# Shaping a nanobody interface against a bacterial ABC transporter protein

The starting design is a nanobody (VHH) of 121 residues with no reliably predicted position on its target, a bacterial ABC transporter domain-containing protein. All structures and outcomes here come from computational assessment of the modelled interface, not from measurement.

Target sequence: MIEVNDLHKSFGKVKVLNGIHLEYHPGKIYGLVGENGAGKTTLFNCIMGIYDYTGSITKSKTLKTGYLSASSFFYSQITGLEHLEFCMKAKGLPVNTPTIQHLNEIFQLPLDRYAAEYSTGMKKKLGFMALLLQDNDVFILDEPFNGVDLKGCILMKRLIRQLKAKEKTVIISSHLIASLREICDIIHYLNEGVIYKEYHEETTEEIEEDILCNTKS

Starting design: QVQLVESGGGLVQAGGSLRLSCAASGFTFRIGVTGWYRQAPGKQRELVAAILSNGFIFYADFVKGRFTISRGNAKNTVYLQMNSLSVEDTAVYYCATAANPQSFFSEHGYWGQGTQVTVSS

Structure prediction before any mutation:
């Protein structure tokens, strides 16, 4: 469980998070929707312990959290395999090439090729695969479906549902409500640094109408 | 403002040594990984070495034990000792850092301006 209480974050005089209250529980898939610049990435970096903040974020010290960035660019000539090995070592895990190869029976990535040569969708699959190998309890996925082909999205959604079934916590951000409605149990709307509302059973259309009627411009 | 400043580059004879330094400043977050990339003329940027906050060190295969990355904890500085240099090592060497190691290979990482290393035969 992750509990966020009265979370504030500013960069100089720019207030980005203005009192966030959230709870994330095992066995659920959470959606975070908001416009670009609404504070989604800032919130994730606070939860990851990357940014300082005021207020509180309470979680077990043994809780392993993985973060899949929205970015899909690689500057280096590093192979897919080297990237996975690096990510496992970053979490203090031993590298086990047979385990990586077994998992790749699902993803079918050309691990001997440079990651910079991968399509956007292949890069996102590589990043998600790294999170699976890192033995995480919490999966924060920032725009994970953007640029991914149909088969890739089907595969990722199936795996995300399996993570829920294993009592993992999954948090998915998007600027597109329809993308979240299909898979998320609960959707939070982040607007102007606060959680405006929490949606449970509302349809995509109902959520969109609520946003238009209750937020200006 | 995040800044990474490389130094220690220059001209060296084949078989010689250089020591590169990267000084980091302006960071408001915990640095999770720091390392070195290089880019030779007409080639893509490639990883040379990285050191993680947990002490894990990664070297590219072409290093073959010739280079050593290290950290000066009190100075917020990372070093690359380069020995047994050859003409193929001629490149601009960039320092890079990230809070999250997975970001180290992406455009969301932080980069220095680079320092030229030229190895003559």

Each trial makes one or more swaps in the template, the best design so far, and is compared with it. Residues are numbered sequentially along each chain, not by an antibody scheme.

## The binding loops

The first trial changes F to L at position 29 in CDR1, where the phenylalanine has no defined target partner. Predicted binding is weaker. The binder's placement remains uncertain, so contacts cannot explain the loss.

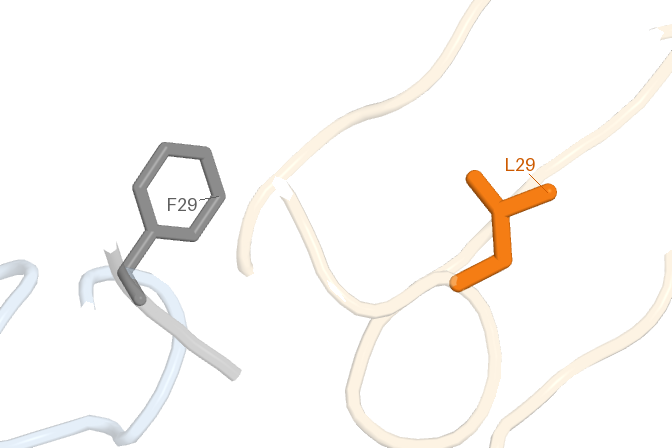
F to L at position 29, with the old binder overlaid on the new pose, the old side chain gray and the new one orange; target residues, blue in other close-ups, are too distant to appear. The close-ups each come from a single predicted structure, whose polar contacts are dashed; the discussion ignores those that don't recur across predictions.

In CDR3, E to Q at position 107 neutralizes a glutamate whose partners are likewise unknown. The swap is computed to be unfavorable, and the nanobody still has no settled position.

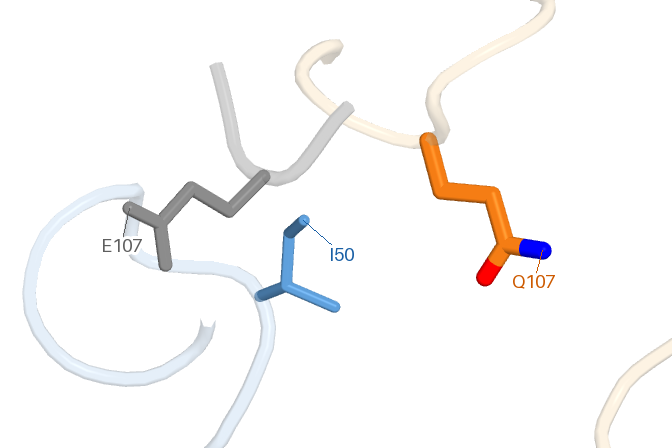
E to Q at position 107 near target I50, with the old binder overlaid on the new pose.

A hydrophobic side chain replaces the same glutamate in E to I at position 107. This variant comes out behind in the prediction, again without dependable contacts. Removing this charge alone appears insufficient to improve the starting design.

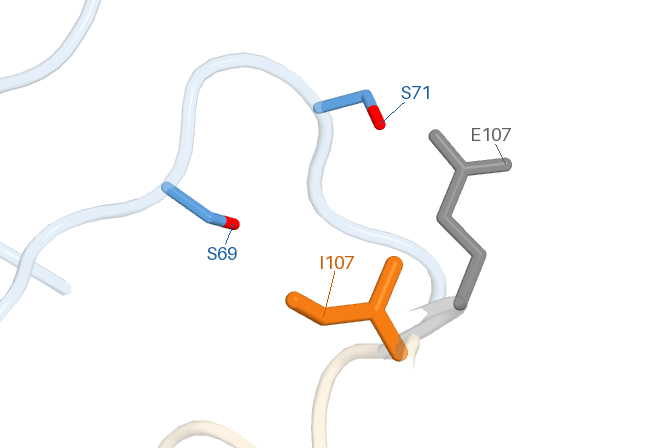
E to I at position 107 near target S69 and S71, with the old binder overlaid.

In CDR2, L to E at position 52 puts a charge in place of a leucine with no assigned contacts. The calculation disfavors it, and the pose is too uncertain to show why.

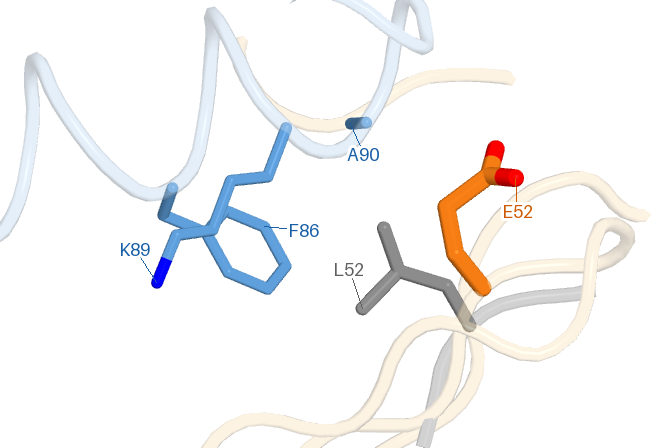
L to E at position 52, with target F86, K89 and A90.

Nearby, N to Y at position 54 exchanges a small amide, also without established partners, for an aromatic ring. The swap is predicted to weaken binding. No trustworthy interface emerges, and the starting design remains the template.

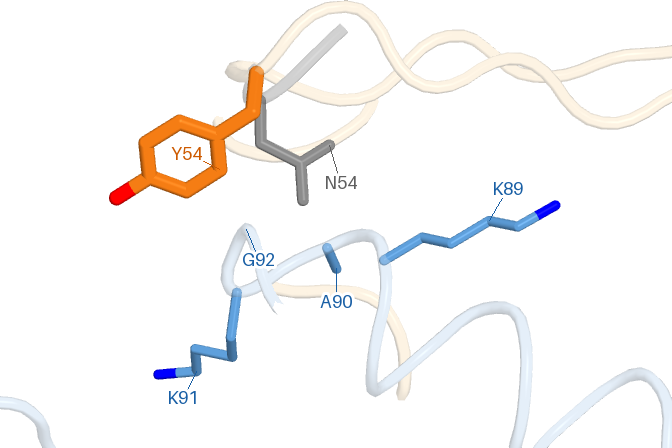
N to Y at position 54 near target K89, A90, K91 and G92, with the old binder overlaid.

## CDR2 and the helix around target F86

The next trial, F to Y at position 56, adds a hydroxyl to a CDR2 ring whose contacts are undefined. Predicted binding is stronger, and the variant becomes the template. The nanobody now adopts a well-defined pose, with its Y56 resting against target F86 and K89. Tyrosine plausibly suits this mixed surface because its ring can meet the phenylalanine and the lysine's hydrocarbon stem while its hydroxyl tolerates water. No hydrogen bond to the target accounts for the gain.

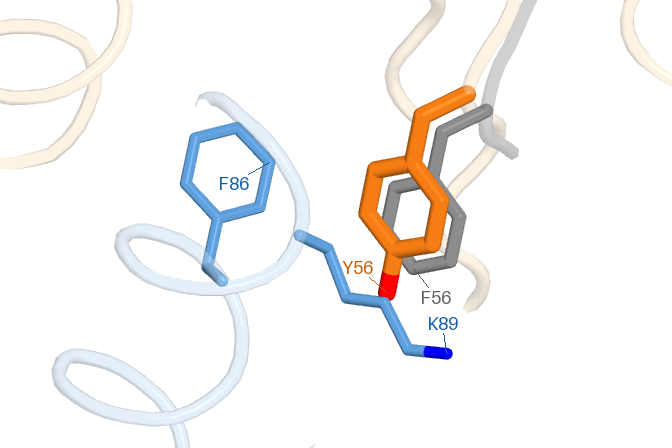
F to Y at position 56, with target F86 and K89.

In this template, binder L52 lies against target F86 and A90, and L to A at position 52 trims it to a methyl group. The swap comes out ahead in the prediction and is carried forward. The alanine keeps the contact with A90. Elsewhere, binder V33 and A50 now reach target F86 and binder Y37 meets target Y75, although binder Q102 leaves target C87. A smaller side chain probably lets the surrounding surface settle more closely onto the helix.

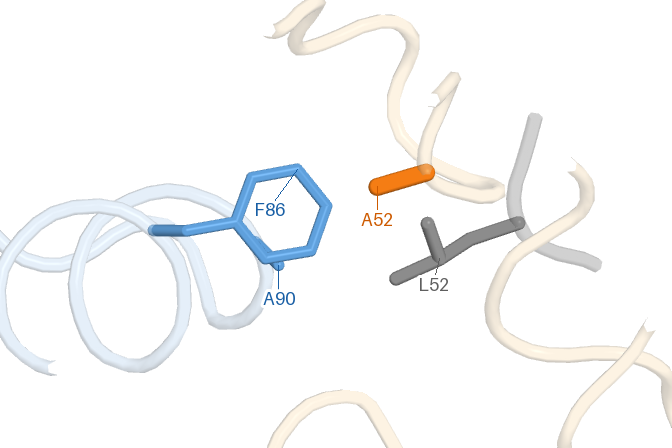
L to A at position 52, with target F86 and A90.

## CDR1, CDR3 and the target's loops

Binder F29 now contacts target I50, and F to H at position 29 substitutes a smaller, more polar ring. Predicted binding is essentially unchanged, so the template stays. The histidine touches target G49 and I50 and forms a hydrogen bond with the G49 backbone. That bond may only repay the cost of taking a polar ring out of water.

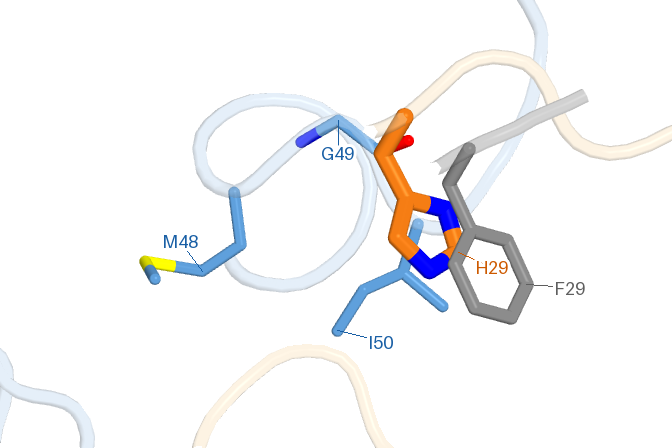
F to H at position 29, with target M48, G49 and I50.

Three swaps then come together: F to L at position 29, S to G at position 106 and H to E at position 108. In the template, F29 touches target I50, S106 touches target F74, and H108 both contacts and hydrogen-bonds to target Y75. The combination is disfavored by the calculation. L29 has no consistent partner, G106 only grazes target F73 and Y75, and E108 lies against target S69 and S71, hydrogen-bonding to the latter. Binder F58 also loses target E82. Reduced nonpolar contact may outweigh the new bond, but no single swap can be blamed.

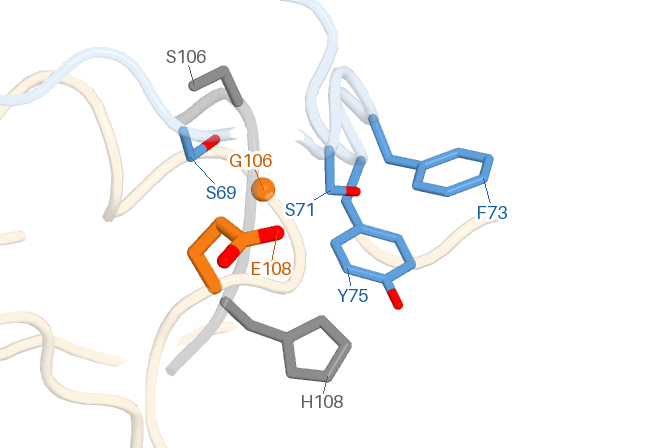
H to E at position 108 and S to G at position 106 near target S69, S71, F73 and Y75, with the old binder overlaid.

Another trial combines T to W at position 28, V to Y at position 33 and S to L at position 103. Of the old residues, V33 sits against target F86, while T28 and S103 merely brush target I50 and Y67, respectively. Predicted binding weakens. W28 finds no stable contact, Y33 only skims F86, and L103 remains marginal at Y67. Binder F29 loses target I50, and binder A50 and P101 lose F86. The added bulk seems to disturb the existing fit, though the individual effects cannot be separated.

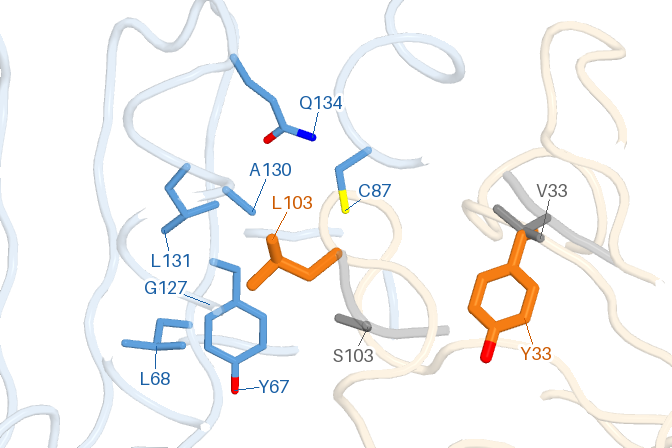
S to L at position 103 and V to Y at position 33, with target residues including Y67, C87 and L131.

## CDR3 and the patch around target F74

Binder F105 nestles among target F74, I78, H83 and F86, and its backbone hydrogen-bonds to that of target Y75. With F to L at position 105, the design comes out about level in the prediction, and the template is retained. The leucine keeps only H83 and F86. Binder L47 gains a backbone hydrogen bond to target S76, while binder F29, F58 and Q102 lose their links to target I50, E82 and Q134, respectively. A nonaromatic hydrophobic residue apparently serves here, although the contacts do not fully explain why these losses are tolerated.

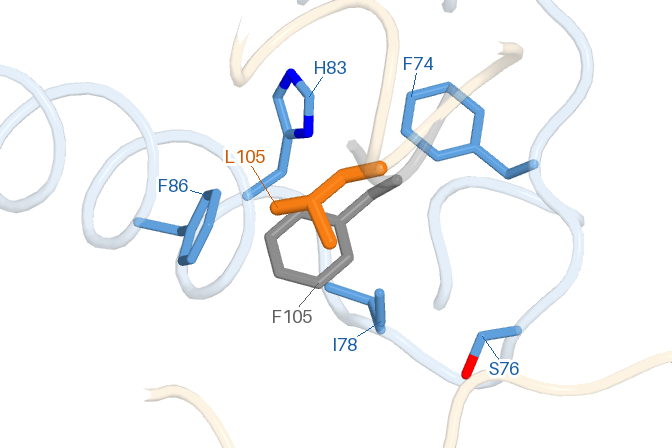
F to L at position 105, with target F74, S76, I78, H83 and F86.

The following trial joins T to M at position 28, Q to F at position 102 and S to L at position 106. Beforehand, T28 lightly touches target I50, Q102 contacts target L131 and hydrogen-bonds to Q134, and S106 meets target F74. Together the swaps are computed to be unfavorable. The pose shifts, placing M28 on target I50 and Y51, F102 on target M48 and K91, and L106 on target H83 with a backbone bond to F73. Binder F27 and N100 also gain contacts, but binder A99 leaves I50 and binder P101 leaves target F86 and A90. The new contacts may come at the expense of a better overall seating.

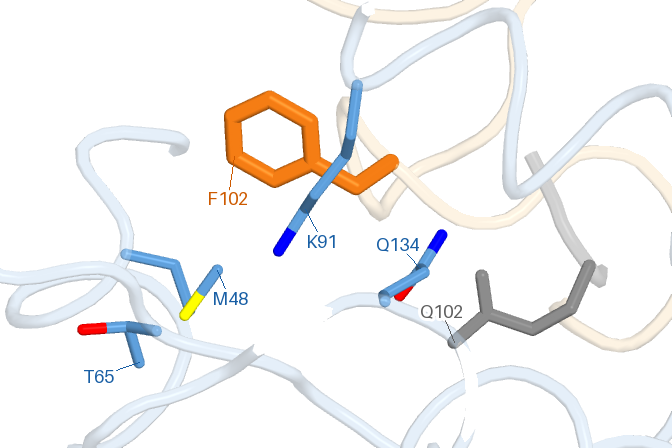
Q to F at position 102 near target M48, T65, K91 and Q134, with the old binder overlaid.

The swap of F to H at position 105 revisits the ring held among target F74, I78, H83 and F86. It is predicted to weaken binding. Histidine preserves most of those contacts and the backbone bond to target Y75, and now hydrogen-bonds to H83. Binder Y56 gains target A90, while binder F58 loses target E82. Since leucine is tolerated here, the likely cost is burying a polar ring in a largely nonpolar patch.

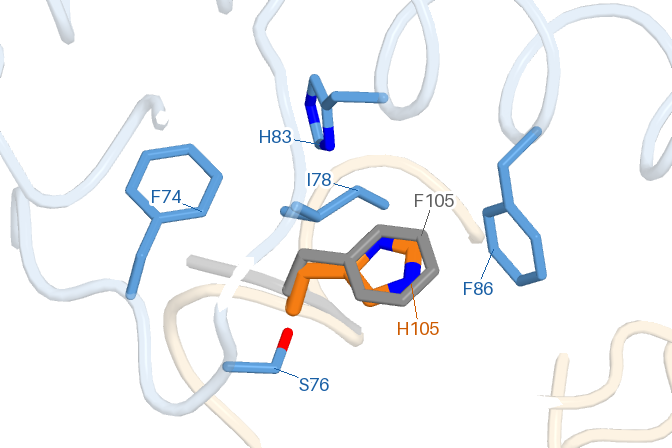
F to H at position 105, with target F74, S76, I78, H83 and F86.

## The surfaces at target A90 and S71

Back in CDR2, A to W at position 52 replaces the methyl group touching target A90 with a large double ring. Predicted binding is far weaker, and the binder can no longer be placed reliably. Tryptophan probably does not fit beside the helix, consistent with alanine's computed advantage over leucine.

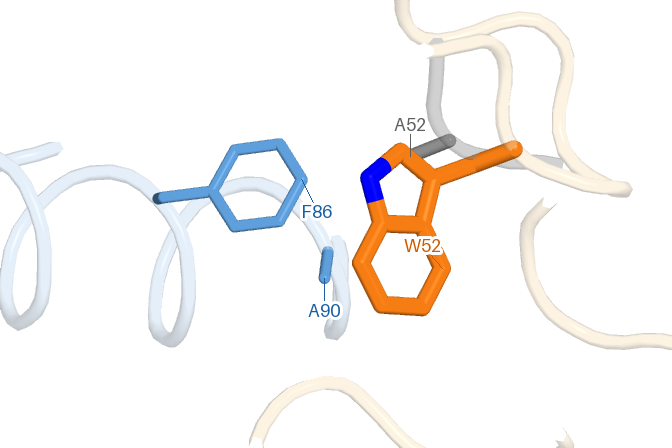
A to W at position 52, with target F86 and A90.

Within CDR3, S to L at position 103 accompanies S to R at position 106 and E to G at position 107. In the template, S103 grazes target Y67, S106 contacts target F74, and E107 hydrogen-bonds to target S69. The variant comes out far ahead in the prediction, and all three swaps are kept.

R106 lies along target F73 and F74 and hydrogen-bonds to the backbones of target S71 and K123, whereas L103 and G107 make only glancing contacts. In the framework, E46 gains a hydrogen bond to target Q77, and L47 meets target I78 and pairs its backbone with that of target S76. Binder P101 gives up target A90 and K91, and binder Q102 gives up target L131. Arginine's long stem and hydrogen-bond donors plausibly suit aromatic rings bordered by backbone carbonyls, and glycine may let the loop adjust, but the gain can only be credited to the set.

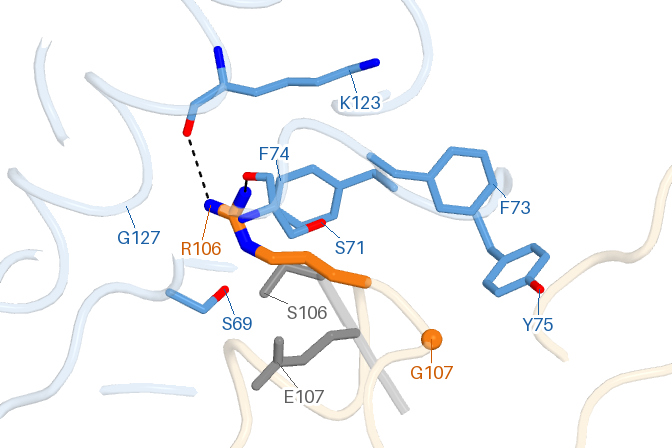
S to R at position 106 and E to G at position 107, with target residues including S71, F73, F74 and K123.

## The interface as a whole

This last variant is the best overall, with far stronger predicted binding than the start and a confidently modelled interface. It carries A52, Y56, L103, R106 and G107.

Final design: QVQLVESGGGLVQAGGSLRLSCAASGFTFRIGVTGWYRQAPGKQRELVAAIASNGYIFYADFVKGRFTISRGNAKNTVYLQMNSLSVEDTAVYYCATAANPQLFFRGHGYWGQGTQVTVSS

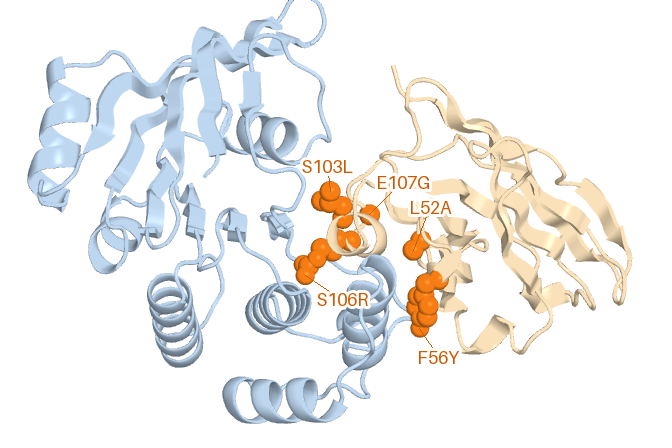
The final complex, with the target pale blue, the binder pale orange and side chains that differ from the start as orange spheres.

The predictions favor a binder that surrounds target F86 with nonpolar surface, supplied here by V33, A50, A52, Y56, F58, P101 and F105. They also favor engaging the target loop from S71 to I78 through CDR3 and the framework, where binder Y37, R45 and W111 meet target Y75, and binder E46 and L47 add hydrogen bonds.

The preferred side chains are a small one at position 52, tyrosine at 56, and a hydrophobic one, phenylalanine or leucine, at 105. Arginine at 106 is favored in combination with leucine at 103 and glycine at 107. The calculations argue against bulk or negative charge at 52, a polar ring at 105, leucine at 29, and sets of large hydrophobic swaps that pull neighboring binder residues away from target F86.